Q: The target is an ACT domain-containing protein: MKLKQISVFLENRKGRLKNAIHALSEAGINIRALSIADTSEFGILRMIVSDPELARRALEERNFVVRVNDVIAVEVPDEPGGLDGILGVLTDHDINVEYIYAFVEKKGEKAVVVIRTEDVDEGIRALEDAGIPVLSSDDILIL

The starting minibinder is: GKKWYRVYSYQKNNEDDRQLIAAVETEGDPDEVVKFFPIGFEYEAEYVSKEEFERLKKRKNVLVVEQ

The predicted pose of the binder on its target:
Amino acid sequence: MKLKQISVFLENRKGRLKNAIHALSEAGINIRALSIADTSEFGILRMIVSDPELARRALEERNFVVRVNDVIAVEVPDEPGGLDGILGVLTDHDINVEYIYAFVEKKGEKAVVVIRTEDVDEGIRALEDAGIPVLSSDDILIL
Amino acid sequence: GKKWYRVYSYQKNNEDDRQLIAAVETEGDPDEVVKFFPIGFEYEAEYVSKEEFERLKKRKNVLVVEQ
């Protein structure tokens, strides 16, 4: 039920990002959301995709280092302070947010964001206790 | 001098989810090595011999950092 994220470690070499995206394209995998972050030595491509296990295999066949982890997806009201309110709930519960990124497309009039918290189960509980629905993997399939 | 490491990643609440992700050659200590890797996972750097480092470089699905 929890949403799965694919994390792909990218060496600092020309064309690695394109090769990763190409591998997913060849496997028929849609990318719903993505984010790239860097360190001094590596990039990390974080993605929400239509078929996480197929994605992992397709990328590993191409000699990528791939990790899969749980993340949280929520709808964000399309108004000033919408995201601030959601993050405030997590802050009020002392839940550390490690990173956040957005879906490519909205769900109706609302944006969808991915939030990685240090403790995903507690993050989900805090959001649901505050009346903020957490999107499941099934919810993401129909976007 | 130079030191050689293998690096594992794992999720904070699931140390059984431990995956070898990299081989590293550097003058830095383990605390410096783990900083090479992006936030979102826990990392463990273990010293290895130069011989083992050279074997790790040949494995698939292993990142390589040569100082």

A: All structures and effects on binding here are computed predictions, presumably sensible guesses, and not measurements.

Q: What does Gln11Asp do in the first round?

A: The binder's Gln11, in a loop, hydrogen-bonds to the target's Val68 backbone and rests against Asn69. The change is expected to help and is kept. Asp11 forms a salt bridge with target Arg116, while binder Asn13 gains hydrogen bonds to the target backbone at Glu118 and Val120. The charge pair probably positions the whole loop.

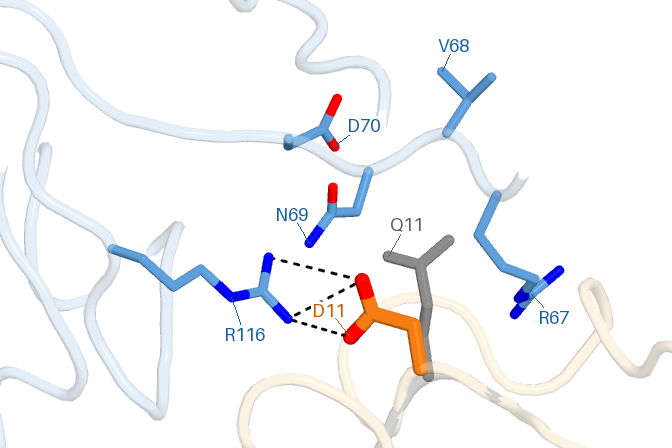
Gln11Asp is shown with the old side chain gray, the new one orange, and target residues, including Val68, Asn69 and Arg116, blue. Here and below, any dashes link polar atoms that lie close in one sampled model; a bond that most other predictions lack is treated as absent in the text.

Q: What about Asn13Glu in that loop?

A: Asn13 makes those backbone bonds and touches target Val120. This version comes out behind the best design so far. Glu13 keeps only the Val120 bond and brings a negative charge near the target's Asp119 and Asp121, which likely repel it.

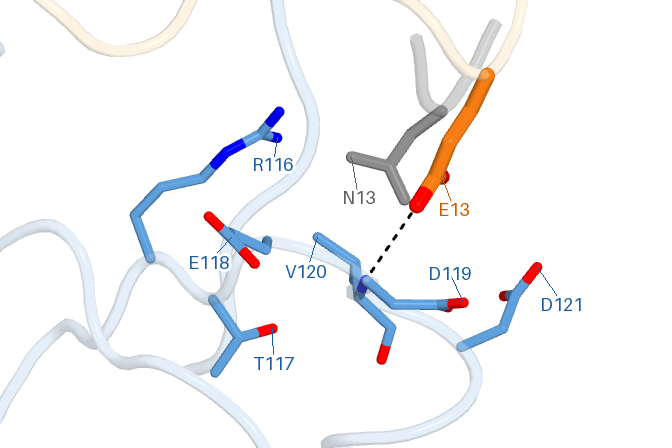
Asn13Glu is shown with target residues Glu118 through Asp121.

Q: And Asn13Lys+Gly40Asp?

A: Besides Asn13, this replaces a loop glycine that grazes the target's Asn69, Glu98, Tyr99 and Arg116. The prediction is about level, so neither is kept. Lys13 trades its backbone bonds for contact with target Asp119. Asp40 meets the target's Ile44 and Tyr99 and pairs with Arg46, which loses its bond to binder Ile39. Gains and losses may cancel.

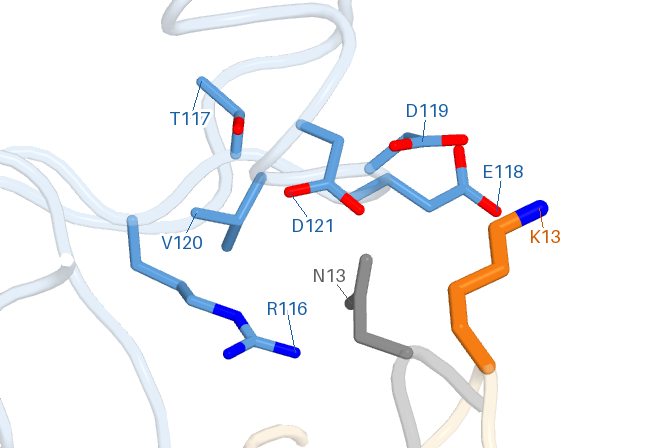
Asn13Lys is shown with target Glu118, Asp119 and Val120.

Q: How does Phe36Met+Val65Asn fare?

A: Phe36, in the binder's helix, touches target Glu41 and bonds through its backbone to Thr39. Val65, on the binder's fourth strand, touches target Phe42. The pair comes out ahead and joins Asp11 in the best design so far. Met36 keeps the old contacts and adds Phe42, which Asn65 also touches. Flexible methionine may fit this surface better, and asparagine may suit a partly exposed spot, but neither can be credited separately.

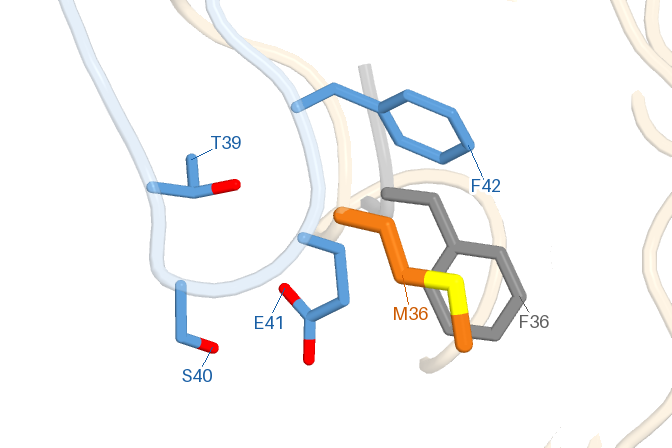
Phe36Met is shown with target Thr39, Glu41 and Phe42.

Q: What happens with Phe41Glu?

A: The binder's loop residue Phe41 lies against the target's Ser7, Phe9, Ile44, Arg67 and Asn69. Predicted binding hardly moves, and phenylalanine stays. Glu41 retains the Phe9 contact and forms a salt bridge with Arg67, which may offset the lost packing.

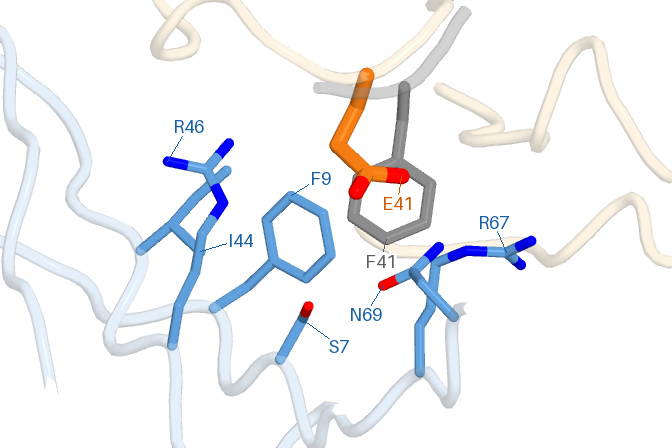
Phe41Glu is shown with target Phe9, Ile44 and Arg67.

Q: And Leu63Ile, on the fourth strand?

A: Leu63 sits against the target's Phe9, Leu10, Glu11, Phe42 and Val65. The result is roughly a tie, so leucine remains. Ile63 still reaches Phe9, Phe42 and Val65, suggesting that this hydrophobic patch is the part that matters.

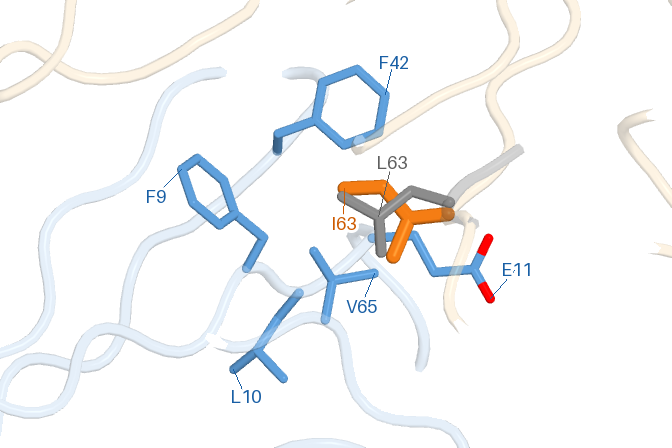
Leu63Ile is shown with target Phe9, Phe42 and Val65.

Q: What does Asp17Asn do?

A: Asp17, in a binder loop, holds target Arg67 through a salt bridge and a backbone hydrogen bond. Little difference is expected, and the change is set aside. Asn17 keeps just the backbone bond, so the charge seems dispensable.

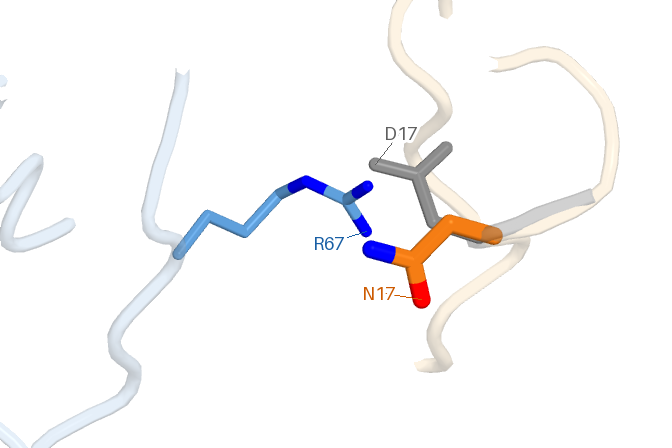
Asp17Asn is shown with target Arg67.

Q: How about Ser9Glu+Asn13Trp?

A: Ser9, on the binder's first strand, hydrogen-bonds to target Arg67, and Asn13 to the target backbone at Glu118 and Val120. The pair is expected to hurt badly. Glu9 pairs with Arg67 and touches target Phe9, but Trp13 loses the Val120 bond, and the binder's Gln19 and Val64 lose bonds to target Val66 and Glu11, respectively. Either larger side chain could be nudging the binder out of place.

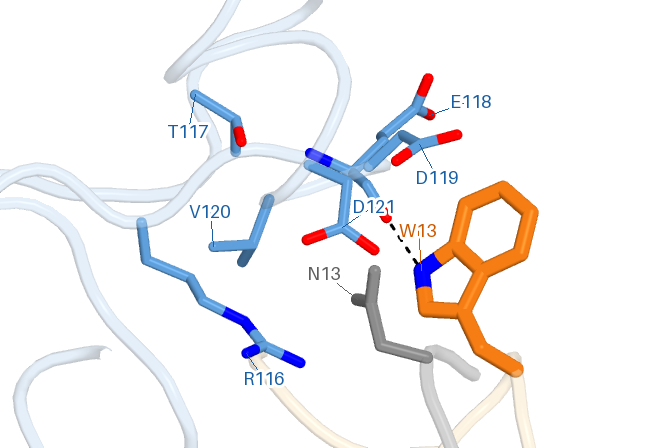
Asn13Trp is shown with target Glu118, Asp119 and Val120.

Q: What comes of Leu63Phe+Val64Ile?

A: Leu63 covers the hydrophobic patch, and its neighbour Val64 bonds through its backbone to target Glu11. This design falls far behind in the prediction. Phe63 touches the same residues as leucine, but Ile64 loses the Glu11 bond, and the binder's Ser9, Phe37 and Pro38 shift their contacts. Added bulk may disturb how the strand sits, though either change could be responsible.

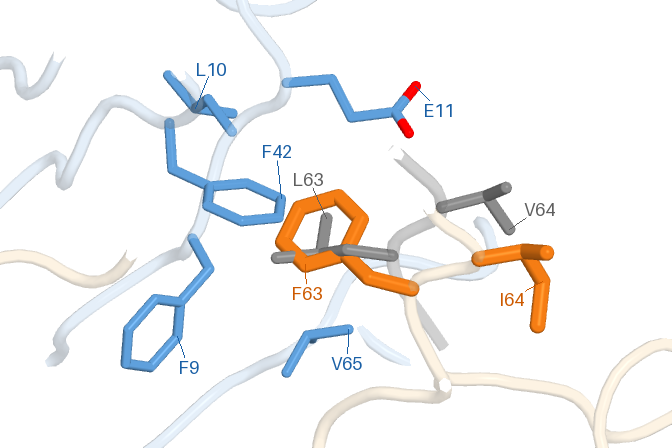
Leu63Phe+Val64Ile is shown with target Phe9, Glu11, Phe42 and Val65.

Q: And Phe37Trp?

A: Phe37, in a binder loop, leans on the target's Phe9 and Phe42. The designs come out about even, and Phe37 stays. Trp37 meets the same rings, so its extra size apparently adds little, and binder Val64 loses its bond to target Glu11.

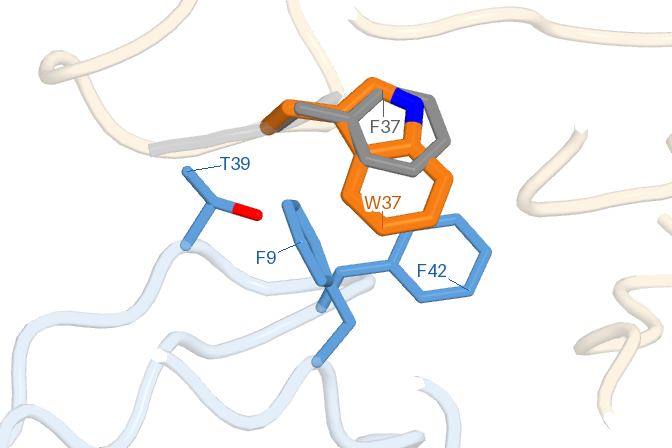
Phe37Trp is shown with target Phe9, Thr39 and Phe42.

Q: What about Asn13Trp+Phe41Arg?

A: Asn13 bonds to the target backbone at Glu118 and Val120, while Phe41 covers the surface around target Phe9 and Arg67. A large loss is predicted. Trp13 again gives up the Val120 bond, and Arg41 packs less widely and puts a positive charge beside Arg67. Both effects plausibly contribute.

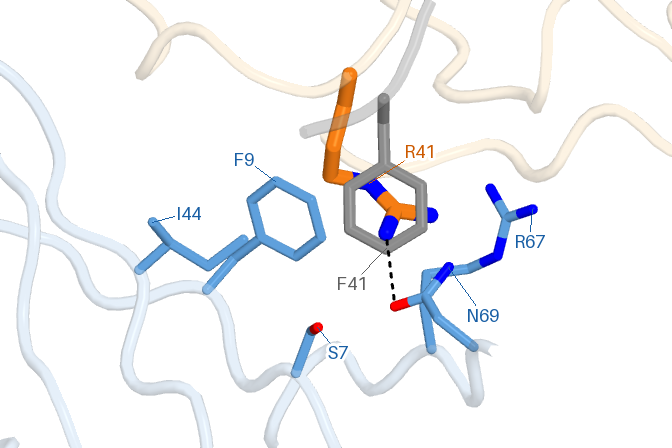
Phe41Arg is shown with target Phe9, Ile44 and Arg67.

Q: How does Asp11Asn fare?

A: Asp11 has the salt bridge to target Arg116. The change is expected to hurt. Asn11 turns to the target's Val68 and Asn69, as the original glutamine does, and binder Asn13 loses its backbone bonds. Since asparagine is about the size of aspartate, the charge is probably what holds this loop.

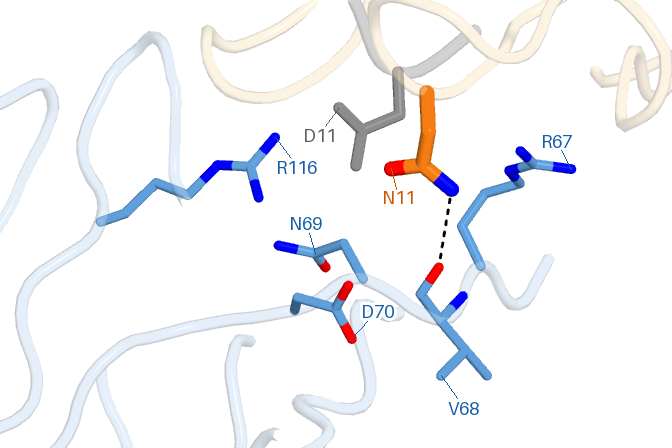
Asp11Asn is shown with target Val68, Asn69 and Arg116.

Q: And Gln19Glu+Phe41Arg?

A: Gln19, on the binder's second strand, hydrogen-bonds to the target's Val66 backbone and to Arg67, which binder Phe41 also touches, along with the surface around target Phe9. The pair comes out far behind. The predicted placement is too uncertain to read contacts from, so they cannot explain the loss.

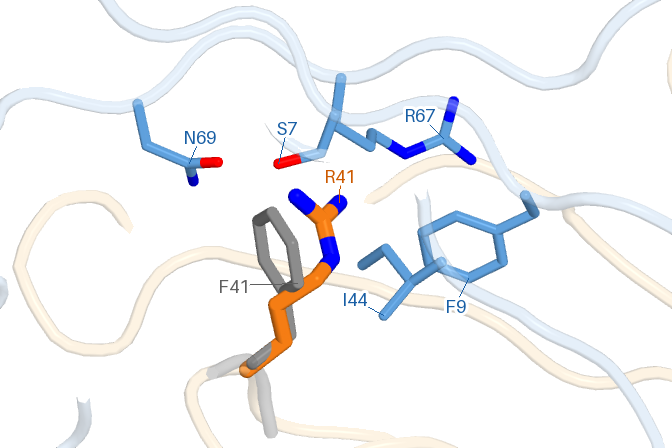
Phe41Arg is shown with target Ser7, Phe9, Ile44, Arg67 and Asn69.

Q: What does Lys60Ile do?

A: Lys60, in a binder loop, only brushes the target's Glu61 and Asn63. The change is expected to hurt a great deal. Ile60 reaches target Val65, while binder Asn61 loses hydrogen bonds to target Glu60 and Asn63. The branched, hydrophobic side chain may pull the loop out of its bonding position.

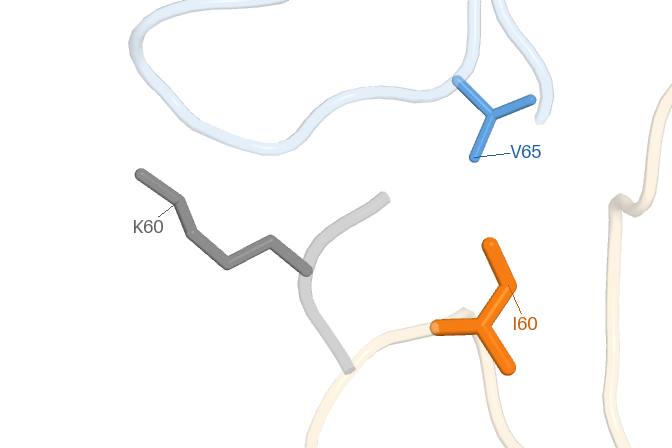
Lys60Ile is shown near target Val65, with the old binder overlaid on the new pose.

Q: What happens with Asp11Arg?

A: Asp11 pairs with target Arg116, and reversing its charge comes out behind. Arg11 finds a salt bridge with target Glu98 but lies against the like-charged Arg116, and binder Asn13 loses its hold on target Glu118 and Val120. Again, the loop seems to depend on a negative charge here.

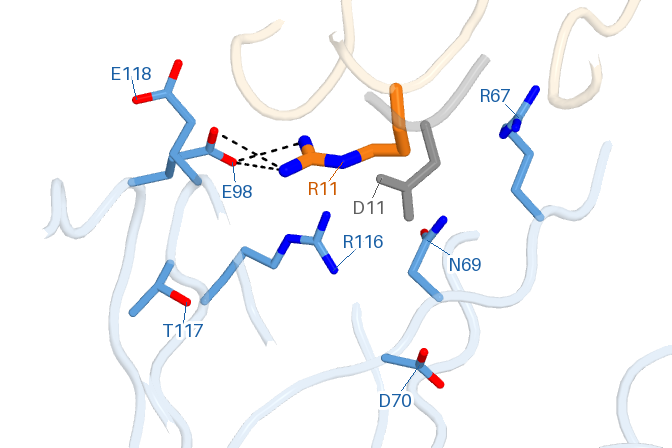
Asp11Arg is shown with target Glu98, Arg116 and Glu118.

Q: And Ser9Ala?

A: Ser9 bonds to target Arg67 through both side chain and backbone. The prediction is essentially unchanged, and serine stays. Ala9 scarcely reaches the target's Phe9 and Arg67, and binder Asp17 loses its salt bridge. The remaining contacts with Arg67 may be enough.

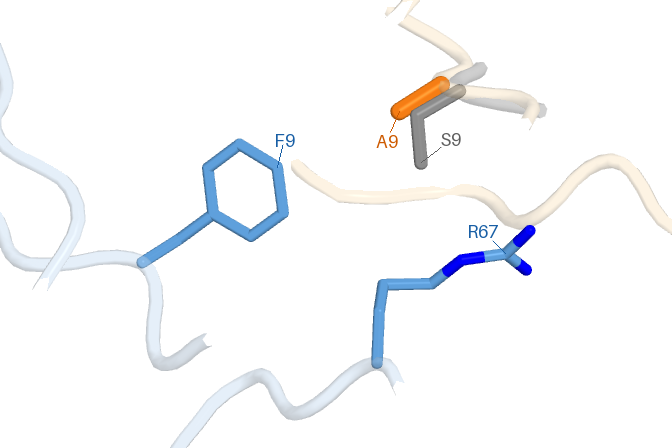
Ser9Ala is shown with target Phe9 and Arg67.

Q: Which design is best overall?

A: The one with Gln11Asp+Phe36Met+Val65Asn, which comes out far ahead of the start and has a confidently predicted interface: GKKWYRVYSYDKNNEDDRQLIAAVETEGDPDEVVKMFPIGFEYEAEYVSKEEFERLKKRKNVLVNEQ

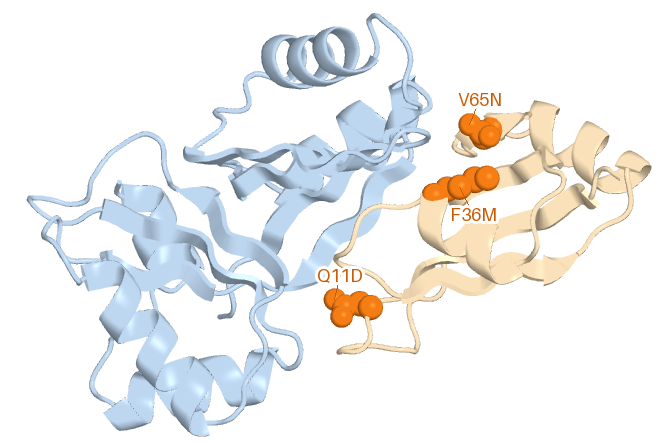
The whole complex is shown with the target pale blue, the binder pale orange, and the side chains from Gln11Asp+Phe36Met+Val65Asn as orange spheres.

Q: What does this target want from a binder?

A: The predictions favor aspartate at binder position 11, facing target Arg116, and a small, neutral asparagine at 13 for the target backbone at Glu118 and Val120. They favor hydrophobic cover over the target's Phe9, Phe42, Ile44 and Val65, supplied by the binder's Ile21, Phe37, Pro38, Phe41 and Leu63, with Met36 and Asn65 favored as a pair. The amides of binder Gln19 and Asn61 add hydrogen bonds to the target backbone.

There is some latitude, since Ala9, Asn17, Trp37, Glu41 and Ile63 are each tolerated in the binder. The predictions disfavor a neutral amide or arginine at 11, glutamate at 13 and isoleucine at 60. They also go against added bulk at 63 and 64 together, and against designs carrying Trp13 or Arg41, though those appear only alongside other changes.